# Nanobody design against 4-oxalocrotonate tautomerase

The target was 4-oxalocrotonate tautomerase from Cyanophyceae.

Target sequence: MPLINIRTVKGLLDEDKKQELYQRITELMVEIEGGGDPDFKKYVWILLEEHDASDWSISGVTLTEQTVREIKGKLV

Starting nanobody, numbered sequentially along the chain: QVQLQESGGGLVQAGGSLRLSCAASGSVSSVNLRTWYRQAPGKQREWVATMTSGGTTNYASSVEGRFTLSRDNAKNTVYLQMNSLKPEDTAVYYCNLWQGSSDYWGQGTQVTVSS

A model of the two together, with the target as the first chain:
């Protein structure tokens, strides 16, 4: 049973985007691991973990809310 | 809610072709998984073909090369082109739409292939 663990910064995904993410990842697992058979959906587990920007360090630099806003602005 | 209506079933001689349609109405999302199943009398339901939201198609080995899925997004309709039909393809064909954690089913359409 595949587990897809998604760890991301809080603020980039609203509820509609989360639901779309779950649907599309499940479809991908059905296609690739399940051979296209939708019965495979019942084996796909997804855990989404959102963390505040201040809990992230990239190259020793702590992310800020401004960093998140800049990323979101580029995702038009 | 979503409603599905299958059509295009019927009686055909072996080697013939049929095209099934599955029209979806109601609150249909652009992100959905479209699947055909079939069930012959006394047998378990069998997966036939699936189309992902992105348009990728997959087929059961028993129909690959003979059946082709396509879709018309403007009509929320998927089509199953069934060529080189065999008596073993005789079944009630059901379409399914999966979105938002819910499965929606049509009523089924009978396909009968005579030898």
């Amino acid at each position: 049973m595949p587990l897809i663990n998604i760890r991301t910064v809080k603020g980039l995904l609203d509820e509609d985007k989360k639901q779309e993410l779950y649907q599309r990842i499940t479809e991908l697992m059905v296609e690739i691991e399940g051979g296209g058979d939708p019965d495979f959906k019942k084996y796909v587990w997804i855990l989404l973990e959102e963390h505040d920007a201040s809990d992230w360090s990239i190259s020793g630099v702590t992310l800020t809310e401004q960093t998140v806003r800049e990323i979101k602005g580029k995702l038009v | 809610q979503v409603q599905l209506q299958e059509s295009g079933g019927g009686l055909v001689q072996a080697g013939g072709s049929l095209r099934l349609s599955c029209a979806a109405s109601g609150s249909v999302s652009s992100v959905n998984l479209r699947t055909w199943y079939r069930q012959a009398p006394g047998k378990q339901r069998e997966w036939v073909a699936t189309m992902t939201s992105g348009g990728t198609t997959n087929y059961a080995s028993s129909v690959e090369g003979r059946f082709t899925l396509s879709r018309d997004n403007a009509k929320n309709t998927v089509y199953l082109q069934m060529n080189s039909l065999k008596p073993e393809d005789t079944a009630v064909y059901y379409c399914n739409l999966w979105q938002g954690s819910s499965d929606y089913w049509g009523q089924g359409t009978q396909v009968t292939v005579s030898s």

Every structure and outcome here was computed, and none came from a measurement.

## CDR1 and CDR3 around target Q23 and E27

Step 1 changed the binder's N to D at position 32 and L to P at position 33. N32 had only grazed target Q23 and E27, while L33 had rested against target E27 and P38. The variant ranked far worse than the start, which remained the running best. No reliable pose emerged. The aspartate may have repelled E27, or the proline may have distorted CDR1.

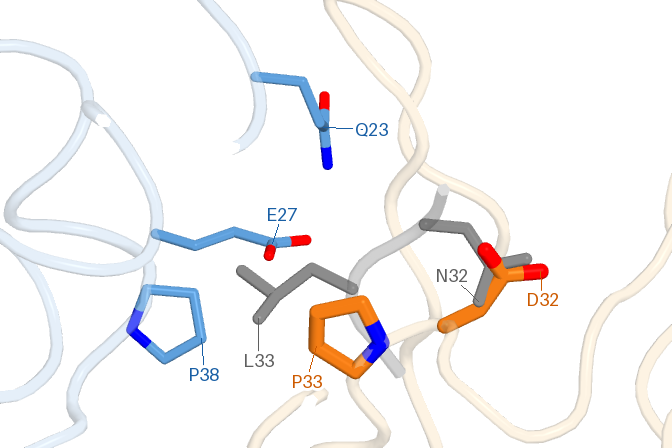
N to D at position 32 and L to P at position 33 near target Q23, E27 and P38, with old side chains gray, new ones orange and target residues blue. Dashes in these pictures mark polar contacts in a single prediction; some don't hold up in repeat predictions, and the text doesn't count them.

Step 2 changed G to N at position 100 in CDR3, where the glycine had barely reached target Q23. Predicted affinity rose, and the variant became the running best. N100 made a backbone hydrogen bond to Q23, which probably helped secure the loop against the target helix.

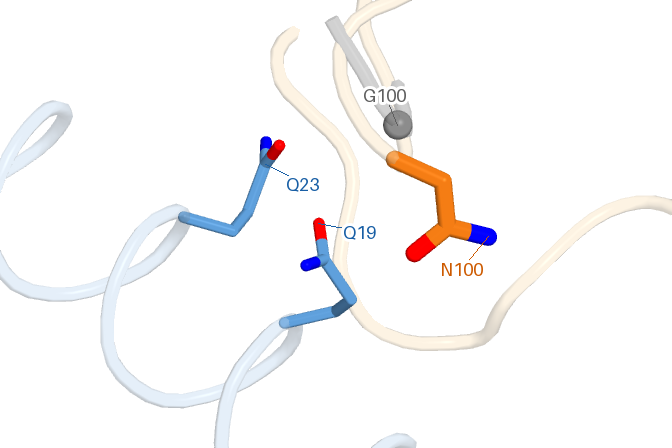
G to N at position 100, beside target Q19 and Q23.

## CDR2 and other contacts along the target helix

Step 3 combined T to K at position 56 in CDR2 with W to E at position 98 in CDR3. T56 had touched target E31. W98 had lain against target Q23, T26 and K41, with a backbone hydrogen bond to Q23. Predicted affinity fell sharply, and both replacements were dropped. The binder could not be placed with confidence. Losing the broad tryptophan ring was a plausible cause, though neither replacement was tested alone.

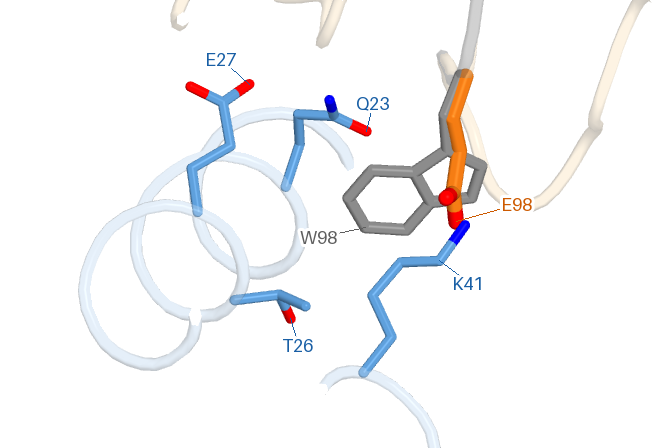
W to E at position 98, laid onto the earlier design's pose, with target Q23, T26, E27 and K41.

Step 4 changed T to R at position 56 and N to Y at position 58. T56 had contacted target E31, and N58 the target loop at G35 and G36. This design ranked worse and was set aside. R56 formed a salt bridge with E31, Y58 hydrogen-bonded to E31, and binder N32 gained a backbone hydrogen bond to target E27. However, binder L33 and T50 left target P38, and binder S53 lost its backbone bond to E27. The larger side chains may have made their new contacts by shifting the binder off existing ones.

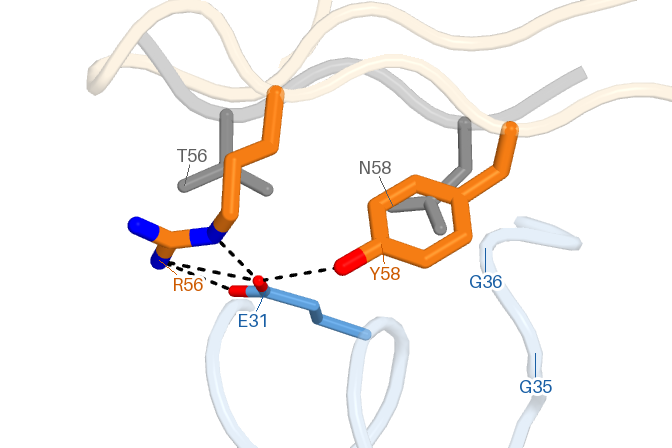
T to R at position 56 and N to Y at position 58, with target E31, G35 and G36.

Step 5 paired T to S at position 35 in CDR1 with S to V at position 53 in CDR2. T35 had sat against target P38, and S53 had hydrogen-bonded to target E27 through both backbone and side chain. The variant was expected to be a much weaker binder, so the running best stood. It had no dependable pose. Valine lacks the hydroxyl that bonded to E27, and serine offers P38 less surface than threonine, so either loss could have mattered.

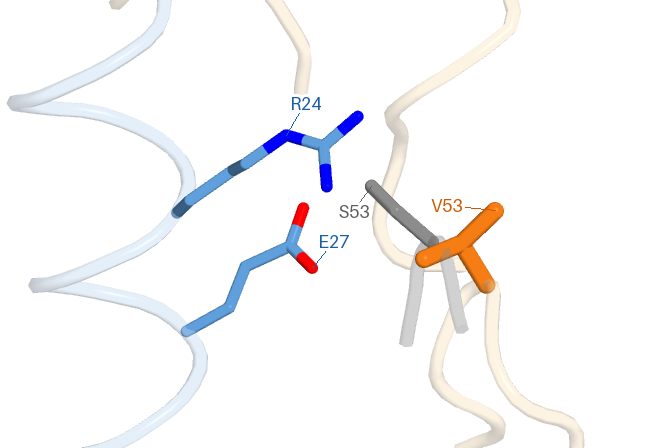
S to V at position 53, near target R24 and E27.

Step 6 changed V to S at position 31 in CDR1 and S to N at position 53. V31 had leaned on target E20, Q23 and R24, while S53 had bonded to target E27. Predicted affinity fell, and neither replacement was kept. S31 still touched R24 and hydrogen-bonded to E27, but N53 scarcely reached E27. Binder L33 and T50 again lost target P38. New contacts from binder N32 to E27, and from binder T52 and T56 to target E31, apparently did not compensate.

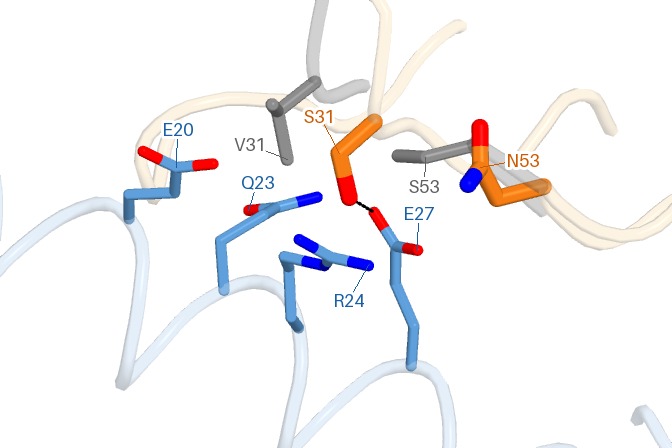
V to S at position 31 and S to N at position 53, with target E20, Q23, R24 and E27.

Step 7 changed V to Y at position 31 and T to Y at position 52 in CDR2. V31 had contacted target E20, Q23 and R24, whereas T52 had only brushed target E27 and E31. The pair ranked better and entered the running best. Y31 lay against E20 and R24 and hydrogen-bonded to E20, while Y52 spread across target E27, V30 and E31. Binder T56 traded packing against E31 for a hydrogen bond, and binder T50 lost target P38. The rings probably covered the helix more fully, although this step did not separate their effects.

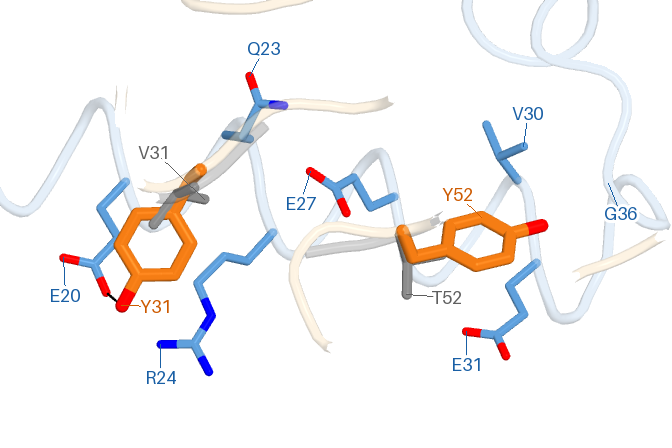
V to Y at position 31 and T to Y at position 52, with target E20, R24, E27, V30 and E31.

## Around target G36 and P38

Step 8 changed N to K at position 58, which had rested on target G36. The design was expected to be a weaker binder, and N58 stayed. K58 touched target E31 and G36 without forming a salt bridge. Binder Y52 took over from binder T50 in bonding to the G36 backbone, T50 took over from binder L33 at target P38, and binder T56 lost its hydrogen bond to E31. As in step 4, a larger residue here seemed to unsettle neighbouring contacts.

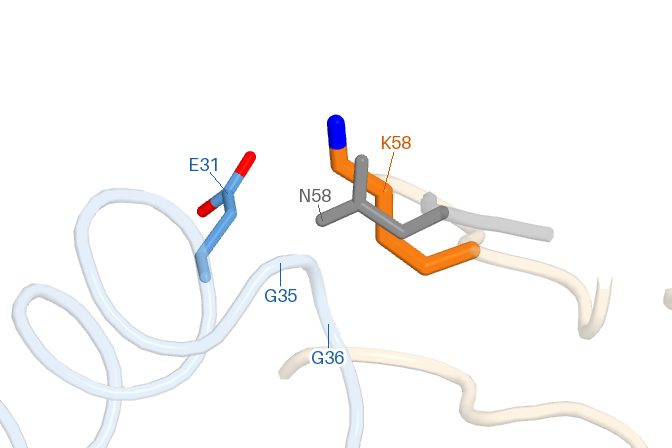
N to K at position 58, beside target E31, G35 and G36.

Step 9 combined T to I at position 35 with W to M at position 98. T35 had touched target P38, and W98 had covered target Q23, T26 and K41. The result ranked far worse and was discarded. No trustworthy complex was predicted. Extra bulk beside P38, loss of the flat aromatic ring, or both could have been responsible.

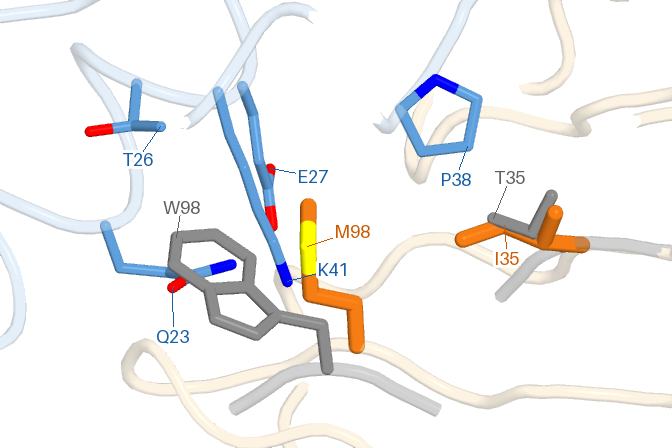
T to I at position 35 and W to M at position 98, with target Q23, T26, P38 and K41.

## The helix face from target E20 to E31

Step 10 changed Y to F at position 31 and Y to T at position 52. Y31 had touched target E20 and R24 and hydrogen-bonded to E20, while Y52 had covered target E27, V30 and E31. Predicted affinity fell steeply, so both tyrosines stayed. F31 kept its packing and made a backbone hydrogen bond to target Q23, but lost the bond to E20. T52 hardly reached the helix, and binder T56 went from hydrogen-bonding with E31 to merely touching it. Uncovering the patch around V30 probably contributed.

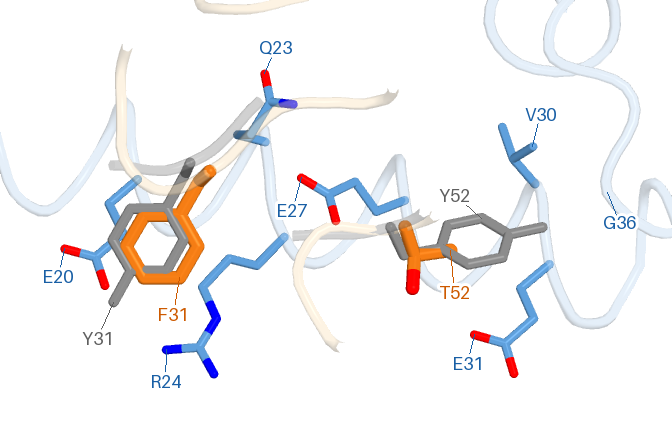
Y to F at position 31 and Y to T at position 52, with target E20, Q23, R24, E27, V30 and E31.

Step 11 paired Y to Q at position 31 with N to L at position 58. Y31 had engaged target E20 and R24, and N58 had touched target G36. This variant was expected to be a far weaker binder and was not kept. Its pose was too uncertain for contacts to explain the result.

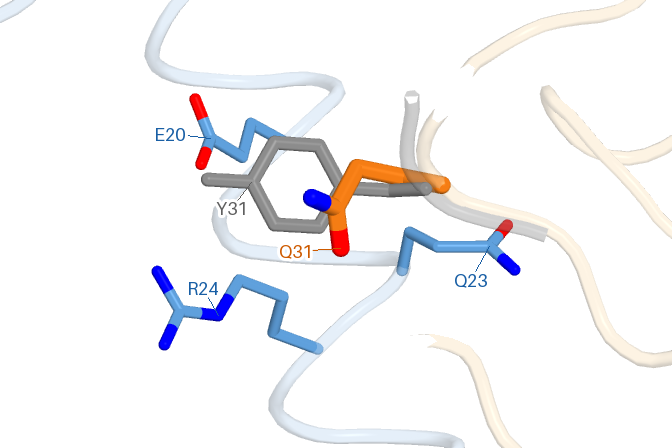
Y to Q at position 31, near target E20, Q23 and R24.

Step 12 changed Y to V at position 52, where the ring had spanned target E27, V30 and E31. It ranked worse, leaving the running best unchanged. V52 reached only E31, although binder T50 and T56 gained packing against target P38 and E31, respectively. This single replacement suggested that the tyrosine's reach mattered and that a small hydrophobic residue could not match it.

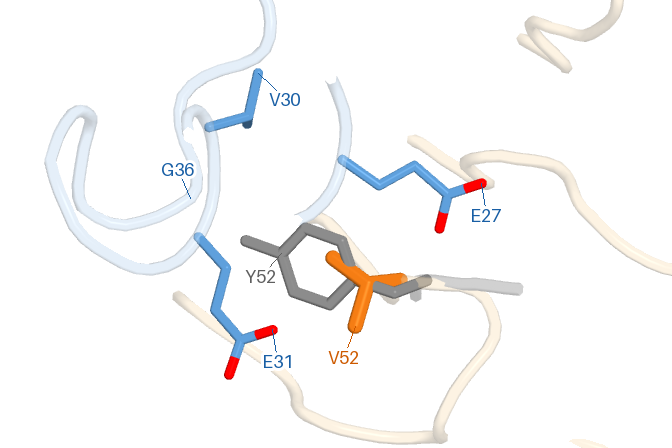
Y to V at position 52, with target E27, V30 and E31.

Step 13 changed Y to L at position 31, where the tyrosine had contacted target E20 and R24. Predicted affinity was about level, and the running best kept Y31. L31 touched E20 but had neither the hydrogen bond nor the R24 contact. Those interactions therefore seemed dispensable when a sizeable hydrophobic side chain occupied the site.

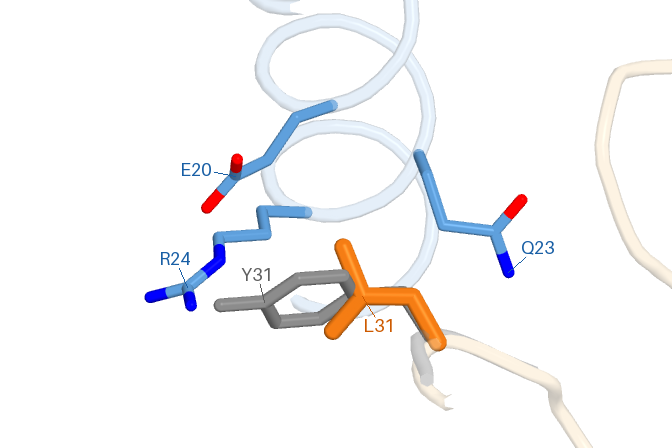
Y to L at position 31, beside target E20, Q23 and R24.

## CDR1 and CDR3 across the helix and target P38

Step 14 changed T to I at position 35, which had sat against target P38. The variant ranked far worse, and T35 was retained. I35 still touched P38, but binder L33 lost that contact and binder Y31 lost its hydrogen bond to target E20. New hydrogen bonds joined binder N32 to target E27 and binder Y52 to the target G36 backbone. The larger, nonpolar isoleucine probably altered how the binder sat, and it could have sufficed to cause the result of step 9.

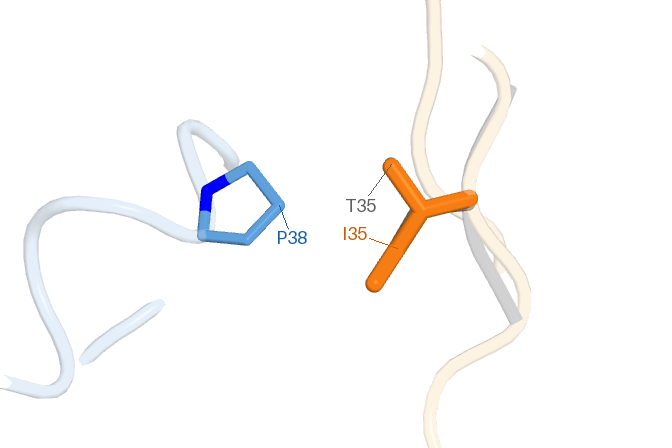
T to I at position 35, next to target P38.

Step 15 changed Y to R at position 31, where the tyrosine had bonded to target E20 and leaned on target R24. Predicted affinity fell a long way, and the replacement was rejected. R31 touched both residues but made no salt bridge with E20. Its positive charge lay close to that of R24, making repulsion the likely reason that arginine fared so much worse than leucine.

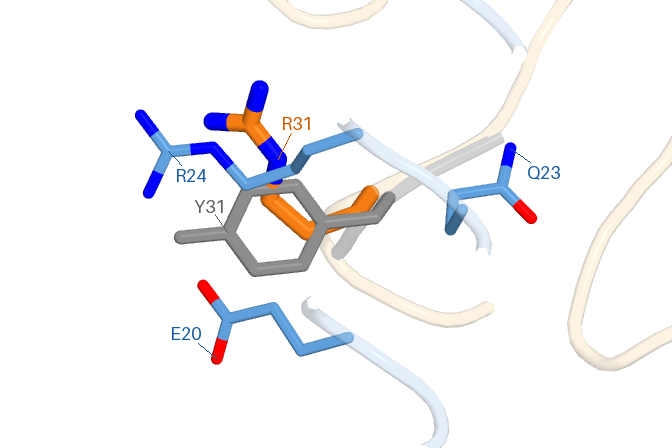
Y to R at position 31, with target E20, Q23 and R24.

Step 16 changed L to M at position 33 and S to D at position 101 in CDR3. L33 had rested on target E27 and P38, while S101 had made no lasting contact. The variant ranked better and became the running best. M33 kept the leucine's contacts, D101 just grazed target Q19, and the binder's framework residue Y37 came to rest on P38. The flexible methionine may have allowed a closer fit there, but neither replacement was tested separately.

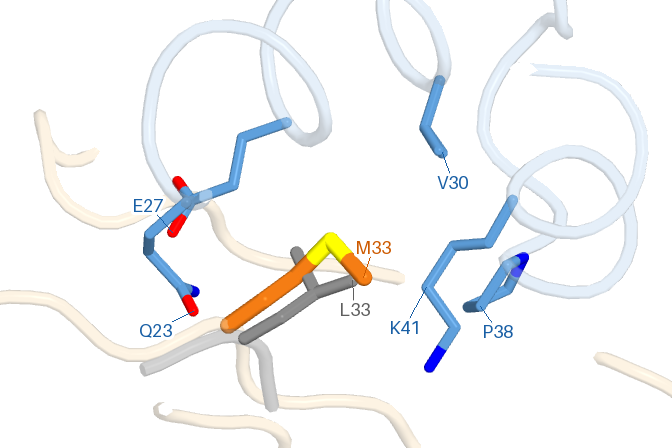
L to M at position 33, with target Q23, E27, V30, P38 and K41.

## The whole interface

The design from step 16 was the best overall, carrying Y31, M33, Y52, N100 and D101. It ranked far better than the start, and its interface was predicted with moderate confidence.

Final sequence: QVQLQESGGGLVQAGGSLRLSCAASGSVSSYNMRTWYRQAPGKQREWVATMYSGGTTNYASSVEGRFTLSRDNAKNTVYLQMNSLKPEDTAVYYCNLWQNDSDYWGQGTQVTVSS

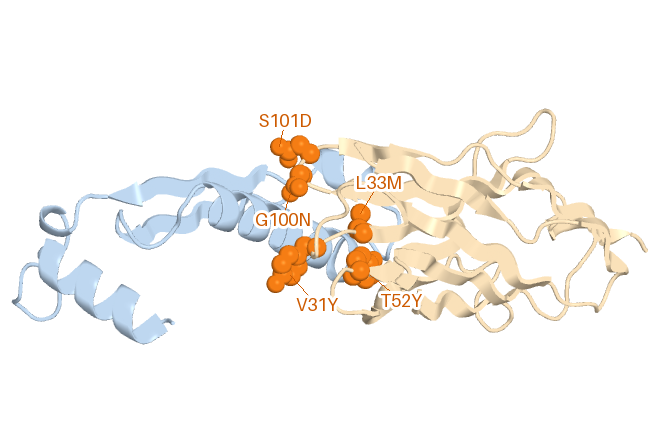
The final complex, with the target pale blue, the binder pale orange and side chains that differ from the start as orange spheres.

Along the target helix, the predictions favored a sizeable uncharged residue, Y or L, at binder position 31, and a broad ring at position 52 over target E27, V30 and E31. They also favored N at position 100, with its backbone bond to target Q23. The best design kept small hydroxyl residues, S53 and T56, bonded to target E27 and E31. It also kept W98 across target Q23, T26 and K41, and D103 in a salt bridge with K41, although none of these four was varied alone.

Around target G35 to P38, the predictions favored a close fit: compact T35 and N58 on the binder, alongside its M33, Y37, W47 and T50. They disfavored positive charge at position 31, isoleucine at 35, a small side chain at 52 and lysine at 58. New polar contacts did not improve predicted affinity in any variant where binder position 33 lost touch with target P38.